# A minibinder against Paenibacillus phosphoglycerate mutase

Target, phosphoglycerate mutase (possibly a single domain): MIIGLVRHFKVTYKPISTWMNSEEFNQWIEEYNKSGVSPPESTGHGVEWNMCLSSDLSRATVTAEMLHKGQIIKTDQLREIAMRSVTSTQIKLHYYMWLFIIRIAWLVSHKSQDETKAETILRAKQVVDQIEENDKGSNILVVSHGAFMRVLYQELIRRGYKGRGFAKPKNGKLYTFEKK

Starting binder, 74 residues: MPGRPFRAILRILERDPALRREIVRNAAEILGGDPEARRAERRYERSGSSSGEMSADEVELLYLFFLWSLEYPR

Modelled complex:
Amino acid sequence: MIIGLVRHFKVTYKPISTWMNSEEFNQWIEEYNKSGVSPPESTGHGVEWNMCLSSDLSRATVTAEMLHKGQIIKTDQLREIAMRSVTSTQIKLHYYMWLFIIRIAWLVSHKSQDETKAETILRAKQVVDQIEENDKGSNILVVSHGAFMRVLYQELIRRGYKGRGFAKPKNGKLYTFEKK
Amino acid sequence: MPGRPFRAILRILERDPALRREIVRNAAEILGGDPEARRAERRYERSGSSSGEMSADEVELLYLFFLWSLEYPR
Repeated sequence: MIIGLVRHFKVTYKPISTWMNSEEFNQWIEEYNKSGVSPPESTGHGVEWNMCLSSDLSRATVTAEMLHKGQIIKTDQLREIAMRSVTSTQIKLHYYMWLFIIRIAWLVSHKSQDETKAETILRAKQVVDQIEENDKGSNILVVSHGAFMRVLYQELIRRGYKGRGFAKPKNGKLYTFEKK
Repeated sequence: MPGRPFRAILRILERDPALRREIVRNAAEILGGDPEARRAERRYERSGSSSGEMSADEVELLYLFFLWSLEYPR
């Protein structure tokens, strides 16, 4: 079985301002979620996939439809790790500070976030279980998101899959994993 | 650009060694498949944790986790 991981194509939305209060940051996330993607000049990877498992978020489903013409199964189990501002405030922070604080909050299971680290790891395990229910000769394309793909990668390595790792997956790049 | 926000966060974490250690430990778990992160984790474990001063290995792991957080909006 070959498992291919792909982060959705780059989102076209660009923020107007880089310094945001909590409301402006949450609005930036909403606009990001509504935005389209910018596919590369070449979309194919030269691999024939038996099926595609995709996040149900539009940026991922659009990417999956561009990469695979066969069966695509959409699931919320492949969604990006949930994000929201940790507190309501009128103080403006650089949006990089918001993003980092939010990931720290998730990491320590802070109540401000809808999803804990443990819940994220569990759904990564459930996704790999679903993939492994397919025939061992199958090639499975997985379209997901940057932060969750890191958690999914860790689960694949824990199960003995081999492949080139990543800390920051590039949009649209194929990362392949195989278990003897 | 990532330097200014990251340095500000480092200054905050220097004042709370317990929170810093928890973040570093959990970040190493998330980044553990990355060879660079794995090497930094091994160095950190060998040096032992310092409650006072942030080690270069802690800074490296925090920086890799910071970069990870910037690339992965919803």

The site included a largely hydrophobic target helix, from Tyr95 to Val108, and a more polar region with Arg7, Lys117, Arg150, Gln154 and Lys168. The starting binder met it with helices 1, 2 and 4. Nothing was measured: all structures and effects on binding are model predictions.

## The C-terminal end

The first candidate was E29A+Y72R+P73S. Binder Glu29 had formed a salt bridge with target Lys117 and a backbone hydrogen bond to Gln154, while binder Tyr72 and Pro73 lay against target Glu80 and Trp28, respectively. With these swaps, the binder was predicted to hold the target less firmly. It could not be placed reliably, so the new contacts were unknown and no single swap could be blamed.

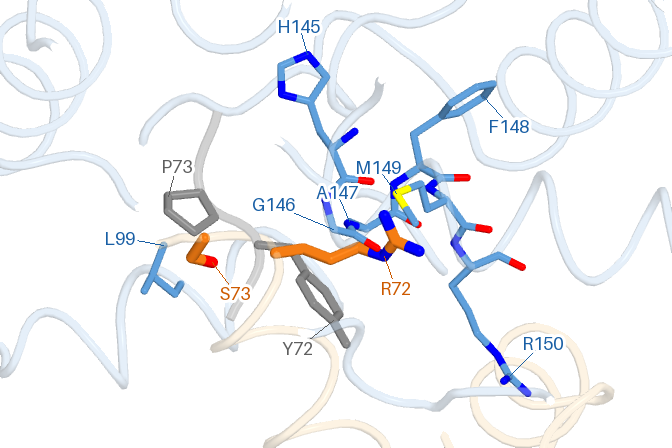
Y72R and P73S overlaid on the earlier pose near target Leu99 and His145 to Arg150, with old side chains gray, new ones orange and target residues blue. Each close-up shows one of several predicted models, with close polar atoms joined by dashes; the discussion ignores those that don't recur across predictions.

R74V replaced the binder's last residue, which had only grazed target Tyr32. Its computed effect on binding was unfavorable. Again the pose was too uncertain to explain the result, and the starting design remained the current lead.

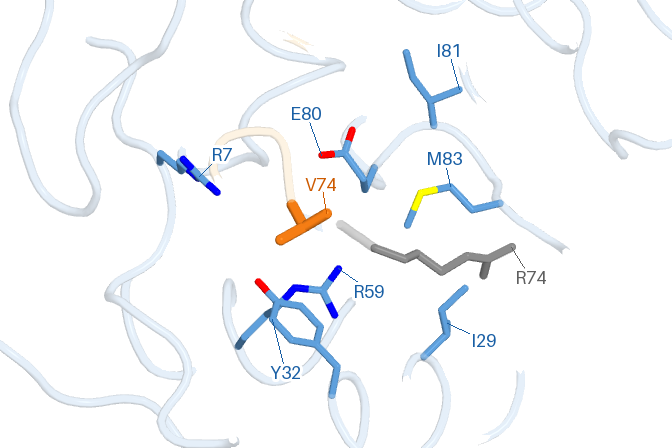
R74V overlaid on the earlier pose, near target Ile29, Tyr32 and Met83.

R74L put leucine in place of that same arginine beside target Tyr32. Under this swap, predicted affinity held roughly steady. Leu74 rested against target Trp28, Ile29, Tyr32 and Met83 and made a backbone hydrogen bond to His8. These contacts brought no evident benefit, perhaps because pinning down a loose chain end has its own cost. The swap was not kept.

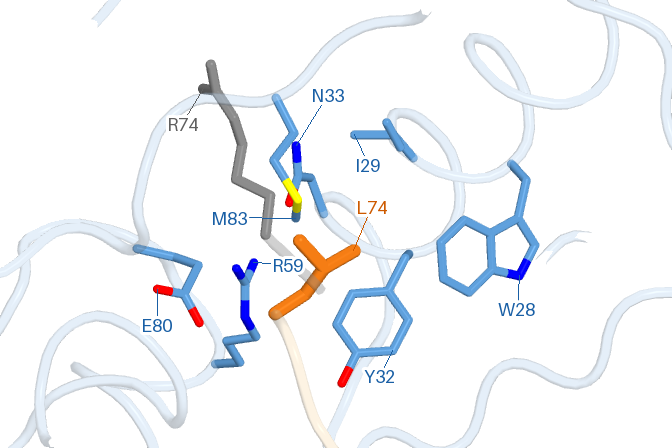
R74L among target Trp28, Ile29, Tyr32 and Met83.

## The loop after helix 2

G33H added a side chain where binder Gly33 had skimmed target Arg150, Tyr153 and Gln154. Following the swap, the target was expected to be bound about as well as by the current lead. His33 met target Tyr153, Gln154 and Ile157 and hydrogen-bonded to Gln154. Contacts lost elsewhere, with target Met97 and Phe100, may have offset this. Glycine stayed.

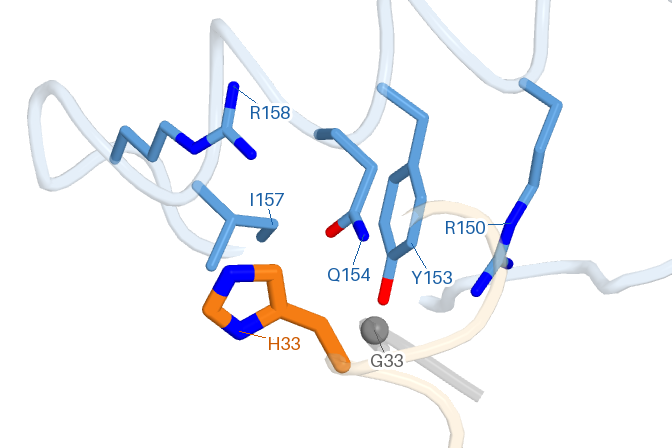
G33H beside target Tyr153, Gln154 and Ile157.

## Around target Tyr95 and Tyr96

P5V changed a proline in binder helix 1 that sat against target His94, Tyr96 and Met97. As a variant of the current lead, it was a stronger predicted binder and was carried forward. Val5 kept the same partners, binder Ile9 reached target Met97, and binder Trp68 gained a hydrogen bond to the backbone of target Ala147. Removing proline's backbone constraint may have let the helix settle better.

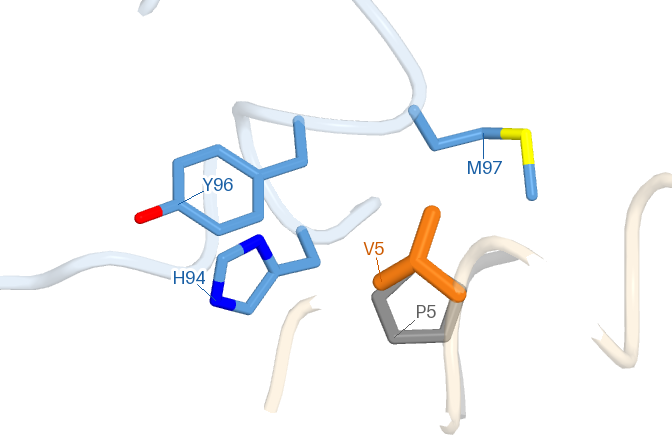
P5V against target His94, Tyr96 and Met97.

P73A replaced a proline at the end of binder helix 4, which by then touched target Trp28, Tyr95 and Leu99. Next to the current lead, this variant was modelled to bind better, and it took over. Ala73 retained only Trp28, so extra packing did not explain the gain. Alanine's greater ease in a helix was a plausible reason.

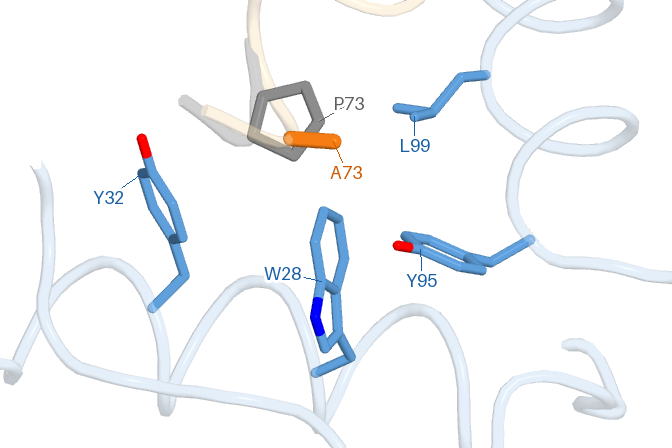
P73A near target Trp28, Tyr95 and Leu99.

## Around target Arg150 and Arg7

G32E altered a binder loop glycine in faint contact with target Arg150 and Gln154. With G32E, the binder was predicted to hold the target far less firmly, and the swap was dropped. Glu32 made a backbone hydrogen bond to target Arg150 but no salt bridge, and binder Leu31 lost its packing against that arginine. The turn may need a backbone shape that glycine adopts more easily.

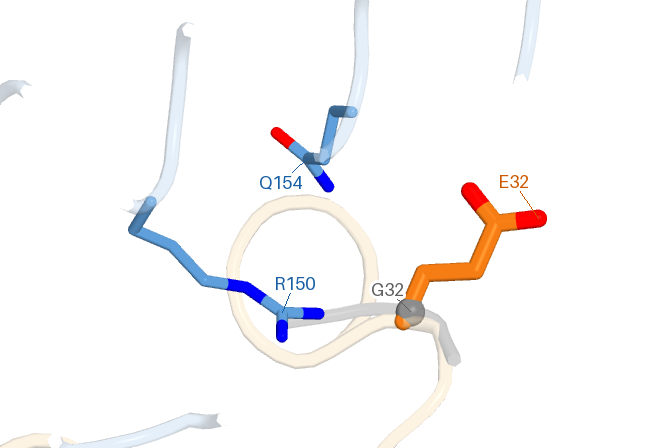
G32E beside target Arg150 and Gln154.

In I30L+G48R, binder Ile30 had leaned on target Trp106 and made a backbone hydrogen bond to Arg150, while binder Gly48 had no lasting target partner. The pair's predicted effect on binding was unfavorable, and it was set aside. Leu30 added packing against target Arg150 and a backbone hydrogen bond to Gln154, and Arg48 found no stable contact. Binder Leu31, Phe66 and Ser-free helix 4's Glu71 each gave up some packing, which may have outweighed those additions.

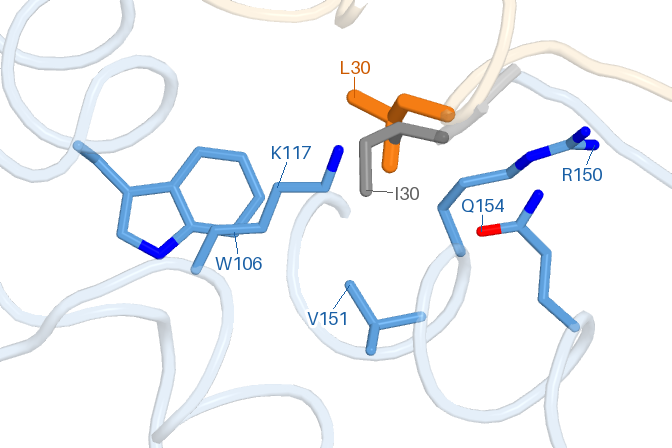
I30L, from I30L+G48R, near target Trp106, Arg150 and Gln154.

I30L was then tried alone, on the same isoleucine beside target Trp106 and Arg150. Under this swap, computed affinity went down, so Ile30 stayed. Leu30 made the same contacts as in the pair, while binder Phe66 lost target Tyr96 and binder Glu71 lost target Ala147. The decline did not require G48R; leucine's different branching may have shifted how this binder sat.

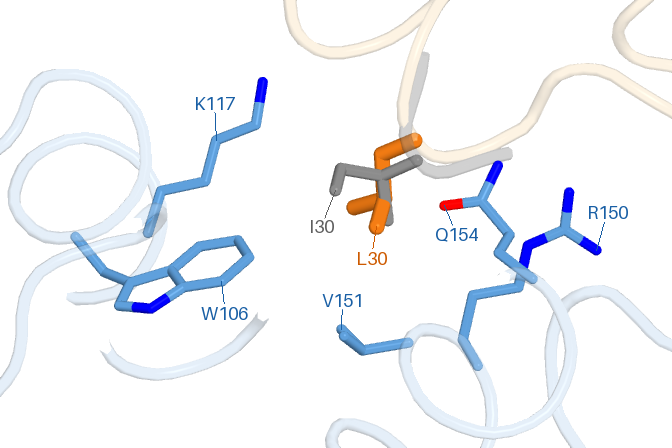
I30L alone, near target Trp106, Arg150 and Gln154.

I30L+L70I+E71S joined that swap to two in helix 4. Binder Leu70 had touched target Tyr96 and Leu99. Binder Glu71 had made a salt bridge and a backbone hydrogen bond with target Arg7, and lay against Gly146, Ala147 and Lys168. Following these swaps, the target was expected to be bound better than by the current lead, and all three were kept.

Ile70 had the same partners as before, Ser71 kept the backbone bond without the salt bridge, and Leu30 packed against target Arg150 instead of Trp106. Binder Tyr72 gained target Leu99, and binder Ala73 gained target Tyr95 and Tyr96. Since I30L alone had been unfavorable, the helix 4 swaps probably compensated by reseating the helix end, though neither was tested separately.

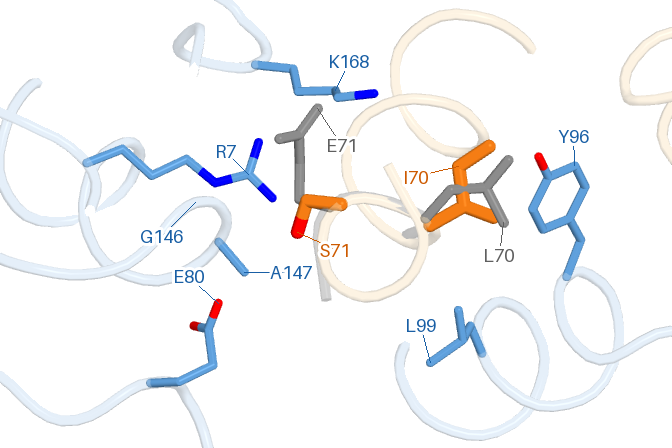
L70I and E71S near target Arg7, Tyr96, Leu99 and Lys168.

## Along the target's hydrophobic helix

P2K+I23V changed binder Pro2, which lay on target Tyr96, and binder Ile23, which lay on target Ile104. This candidate was a stronger predicted binder and became the current lead. Lys2 still touched Tyr96, whereas Val23 only brushed the target. Binder Phe6, Ile9 and Leu30 picked up target Phe100, Ile101 and Trp106, respectively, although some other contacts lapsed. Helix 1 may have fitted more closely, but the credit could not be divided between the swaps.

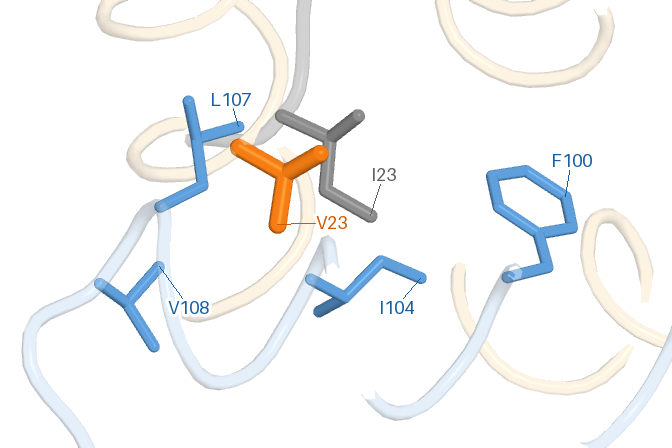
I23V near target Ile104, Leu107 and Val108.

L30F enlarged a binder residue that touched target Trp106 and Arg150 and made backbone hydrogen bonds to Arg150 and Gln154. Next to the current lead, the variant was modelled to bind worse and was discarded. Phe30 kept those contacts and added target Val151, but binder Glu29 lost its backbone bond to target Gln154 and binder Leu67 left target Lys168. The ring may have been too bulky to fit without moving its neighbors.

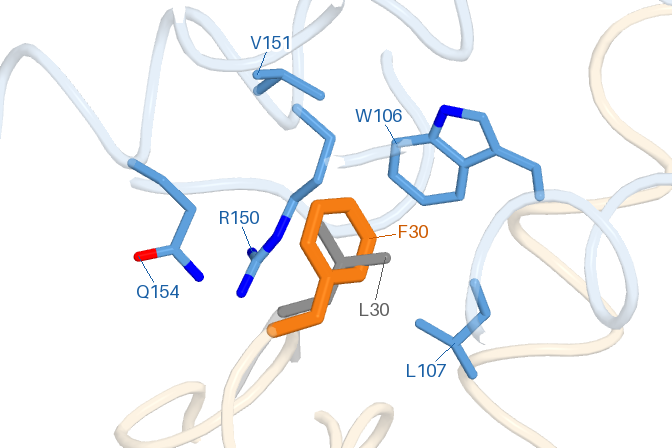
L30F among target Trp106, Arg150, Val151 and Gln154.

V5F+R74Q changed both ends of the binder. Val5 had rested on target Tyr96 and Met97, and Arg74 now sat near the similarly charged target Lys168. With these swaps, the binder was predicted to hold the target more firmly, and both were carried forward. Phe5 spanned target Trp19, His94, Tyr96 and Met97, while Gln74 made only glancing contacts. Broader aromatic packing, relief of charge repulsion, or both could have accounted for the gain.

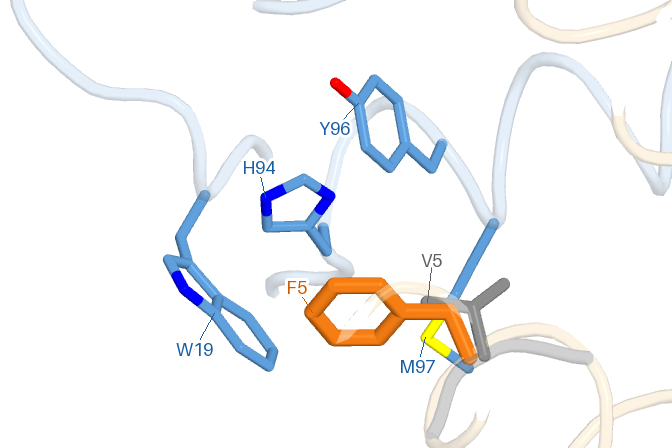
V5F against target Trp19, His94, Tyr96 and Met97.

L19F replaced a leucine in binder helix 2 that touched target Val108. It had essentially no computed effect on binding and was not kept. Phe19 reached target Ile104 as well as Val108, while binder Leu67 lost target Lys168. Leucine may already have supplied what this patch could use.

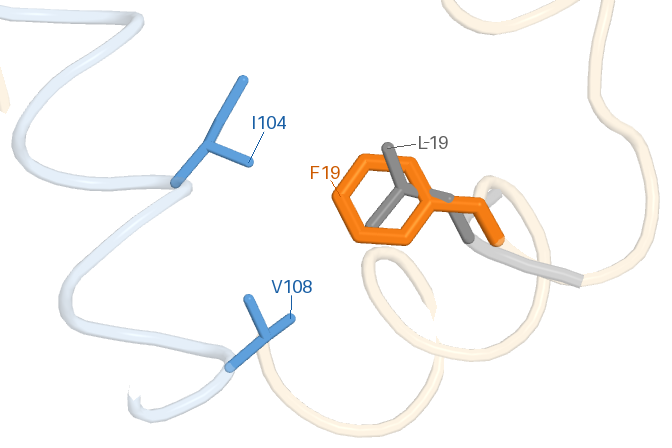
L19F beside target Ile104 and Val108.

F5L removed the binder ring lying across target Trp19, His94, Tyr96 and Met97. Under F5L, predicted affinity fell, so Phe5 stayed. Leu5 kept the other partners but missed Trp19, and binder Phe66 lost target Tyr96. This suggested that the ring's reach toward Trp19 was useful in this design.

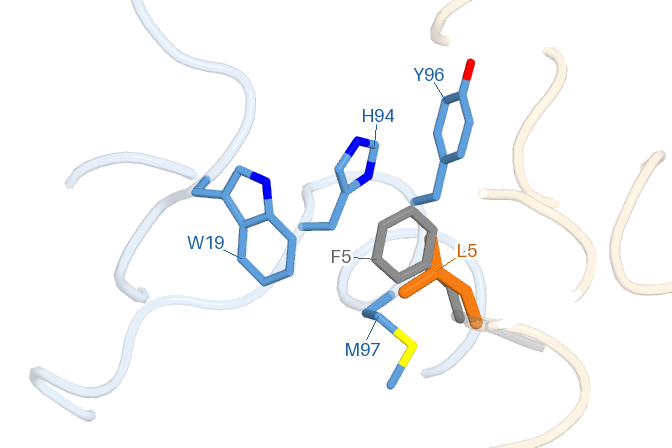
F5L near target Trp19, His94, Tyr96 and Met97.

F65M changed a binder helix 4 residue seated against target Phe100, Arg103, Ile104 and Leu107. Following this swap, the target was expected to be bound about as well as by the current lead, which was retained. Met65 touched the same residues, suggesting that hydrophobic bulk mattered more here than aromaticity.

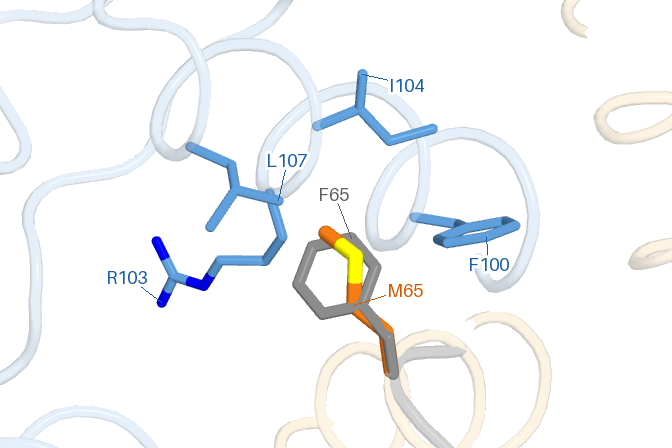
F65M against target Phe100, Arg103, Ile104 and Leu107.

F5V+I9G+E22R altered binder Phe5 on the target's Trp19 patch, binder Ile9 on target Phe100 and Ile101, and binder Glu22 on target Val108. As a variant of the current lead, it was predicted to be about equally effective and was not adopted. Val5 lost Trp19 and Gly9 scarcely met the target, but Arg22 hydrogen-bonded to the backbone of Val108, and binder Met1 moved onto target Trp19 and His94. These gains may have balanced the lost packing, though the swaps were not separated.

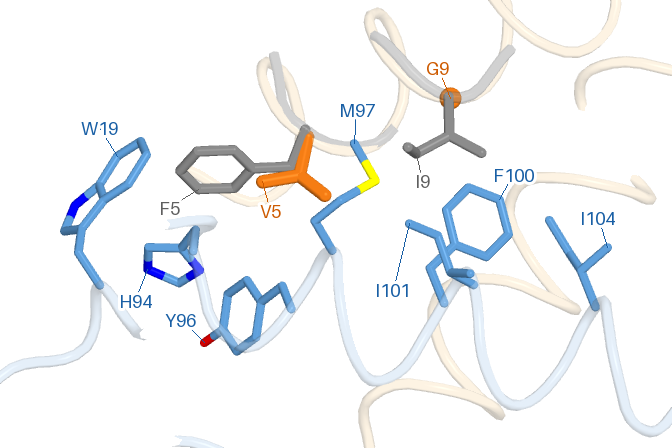
F5V and I9G near target Trp19, Met97, Phe100 and Ile101.

## The whole interface

The best design was the one reached with V5F+R74Q, and it was predicted to bind far better than the start. Relative to the start, it carried P2K+P5F+I23V+I30L+L70I+E71S+P73A+R74Q.

Final binder: MKGRFFRAILRILERDPALRREVVRNAAELLGGDPEARRAERRYERSGSSSGEMSADEVELLYLFFLWSISYAQ

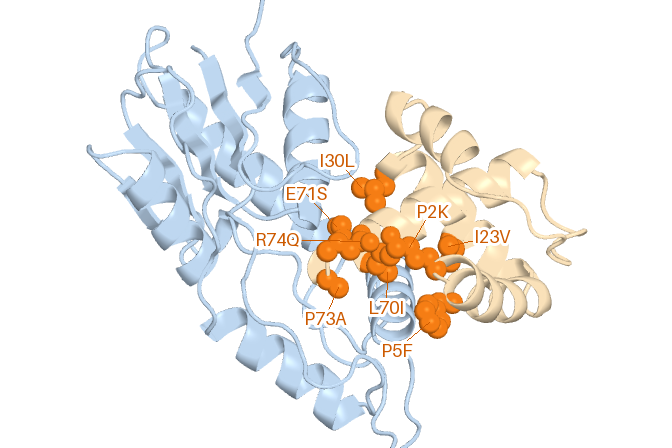
The final complex, with the target pale blue, the binder pale orange and side chains that differ from the start shown as orange spheres.

The predictions favored a broad hydrophobic face against the target's Tyr95 to Val108 helix. Binder helix 4 carried much of it through Phe65, Phe66, Trp68 and Ile70, with Tyr72 reaching target Trp28 and Tyr32. Position 65 accepted either phenylalanine or methionine; Phe66 and Trp68 were never varied. Binder Glu29 and Asp34 supplied acidic partners for target Lys117 and Arg150, though neither was tested alone.

At binder position 5, the predictions favored valine over proline and phenylalanine over leucine, although the ring was dispensable alongside other swaps. They favored alanine over proline at 73, and serine at 71 and neutral glutamine at 74 as parts of combinations. They argued against glutamate at 32, phenylalanine at 30, valine at 74, and leucine at 30 without the accompanying helix 4 swaps. Extra contacts from Phe19, His33 or Leu74 were not enough to improve predicted binding.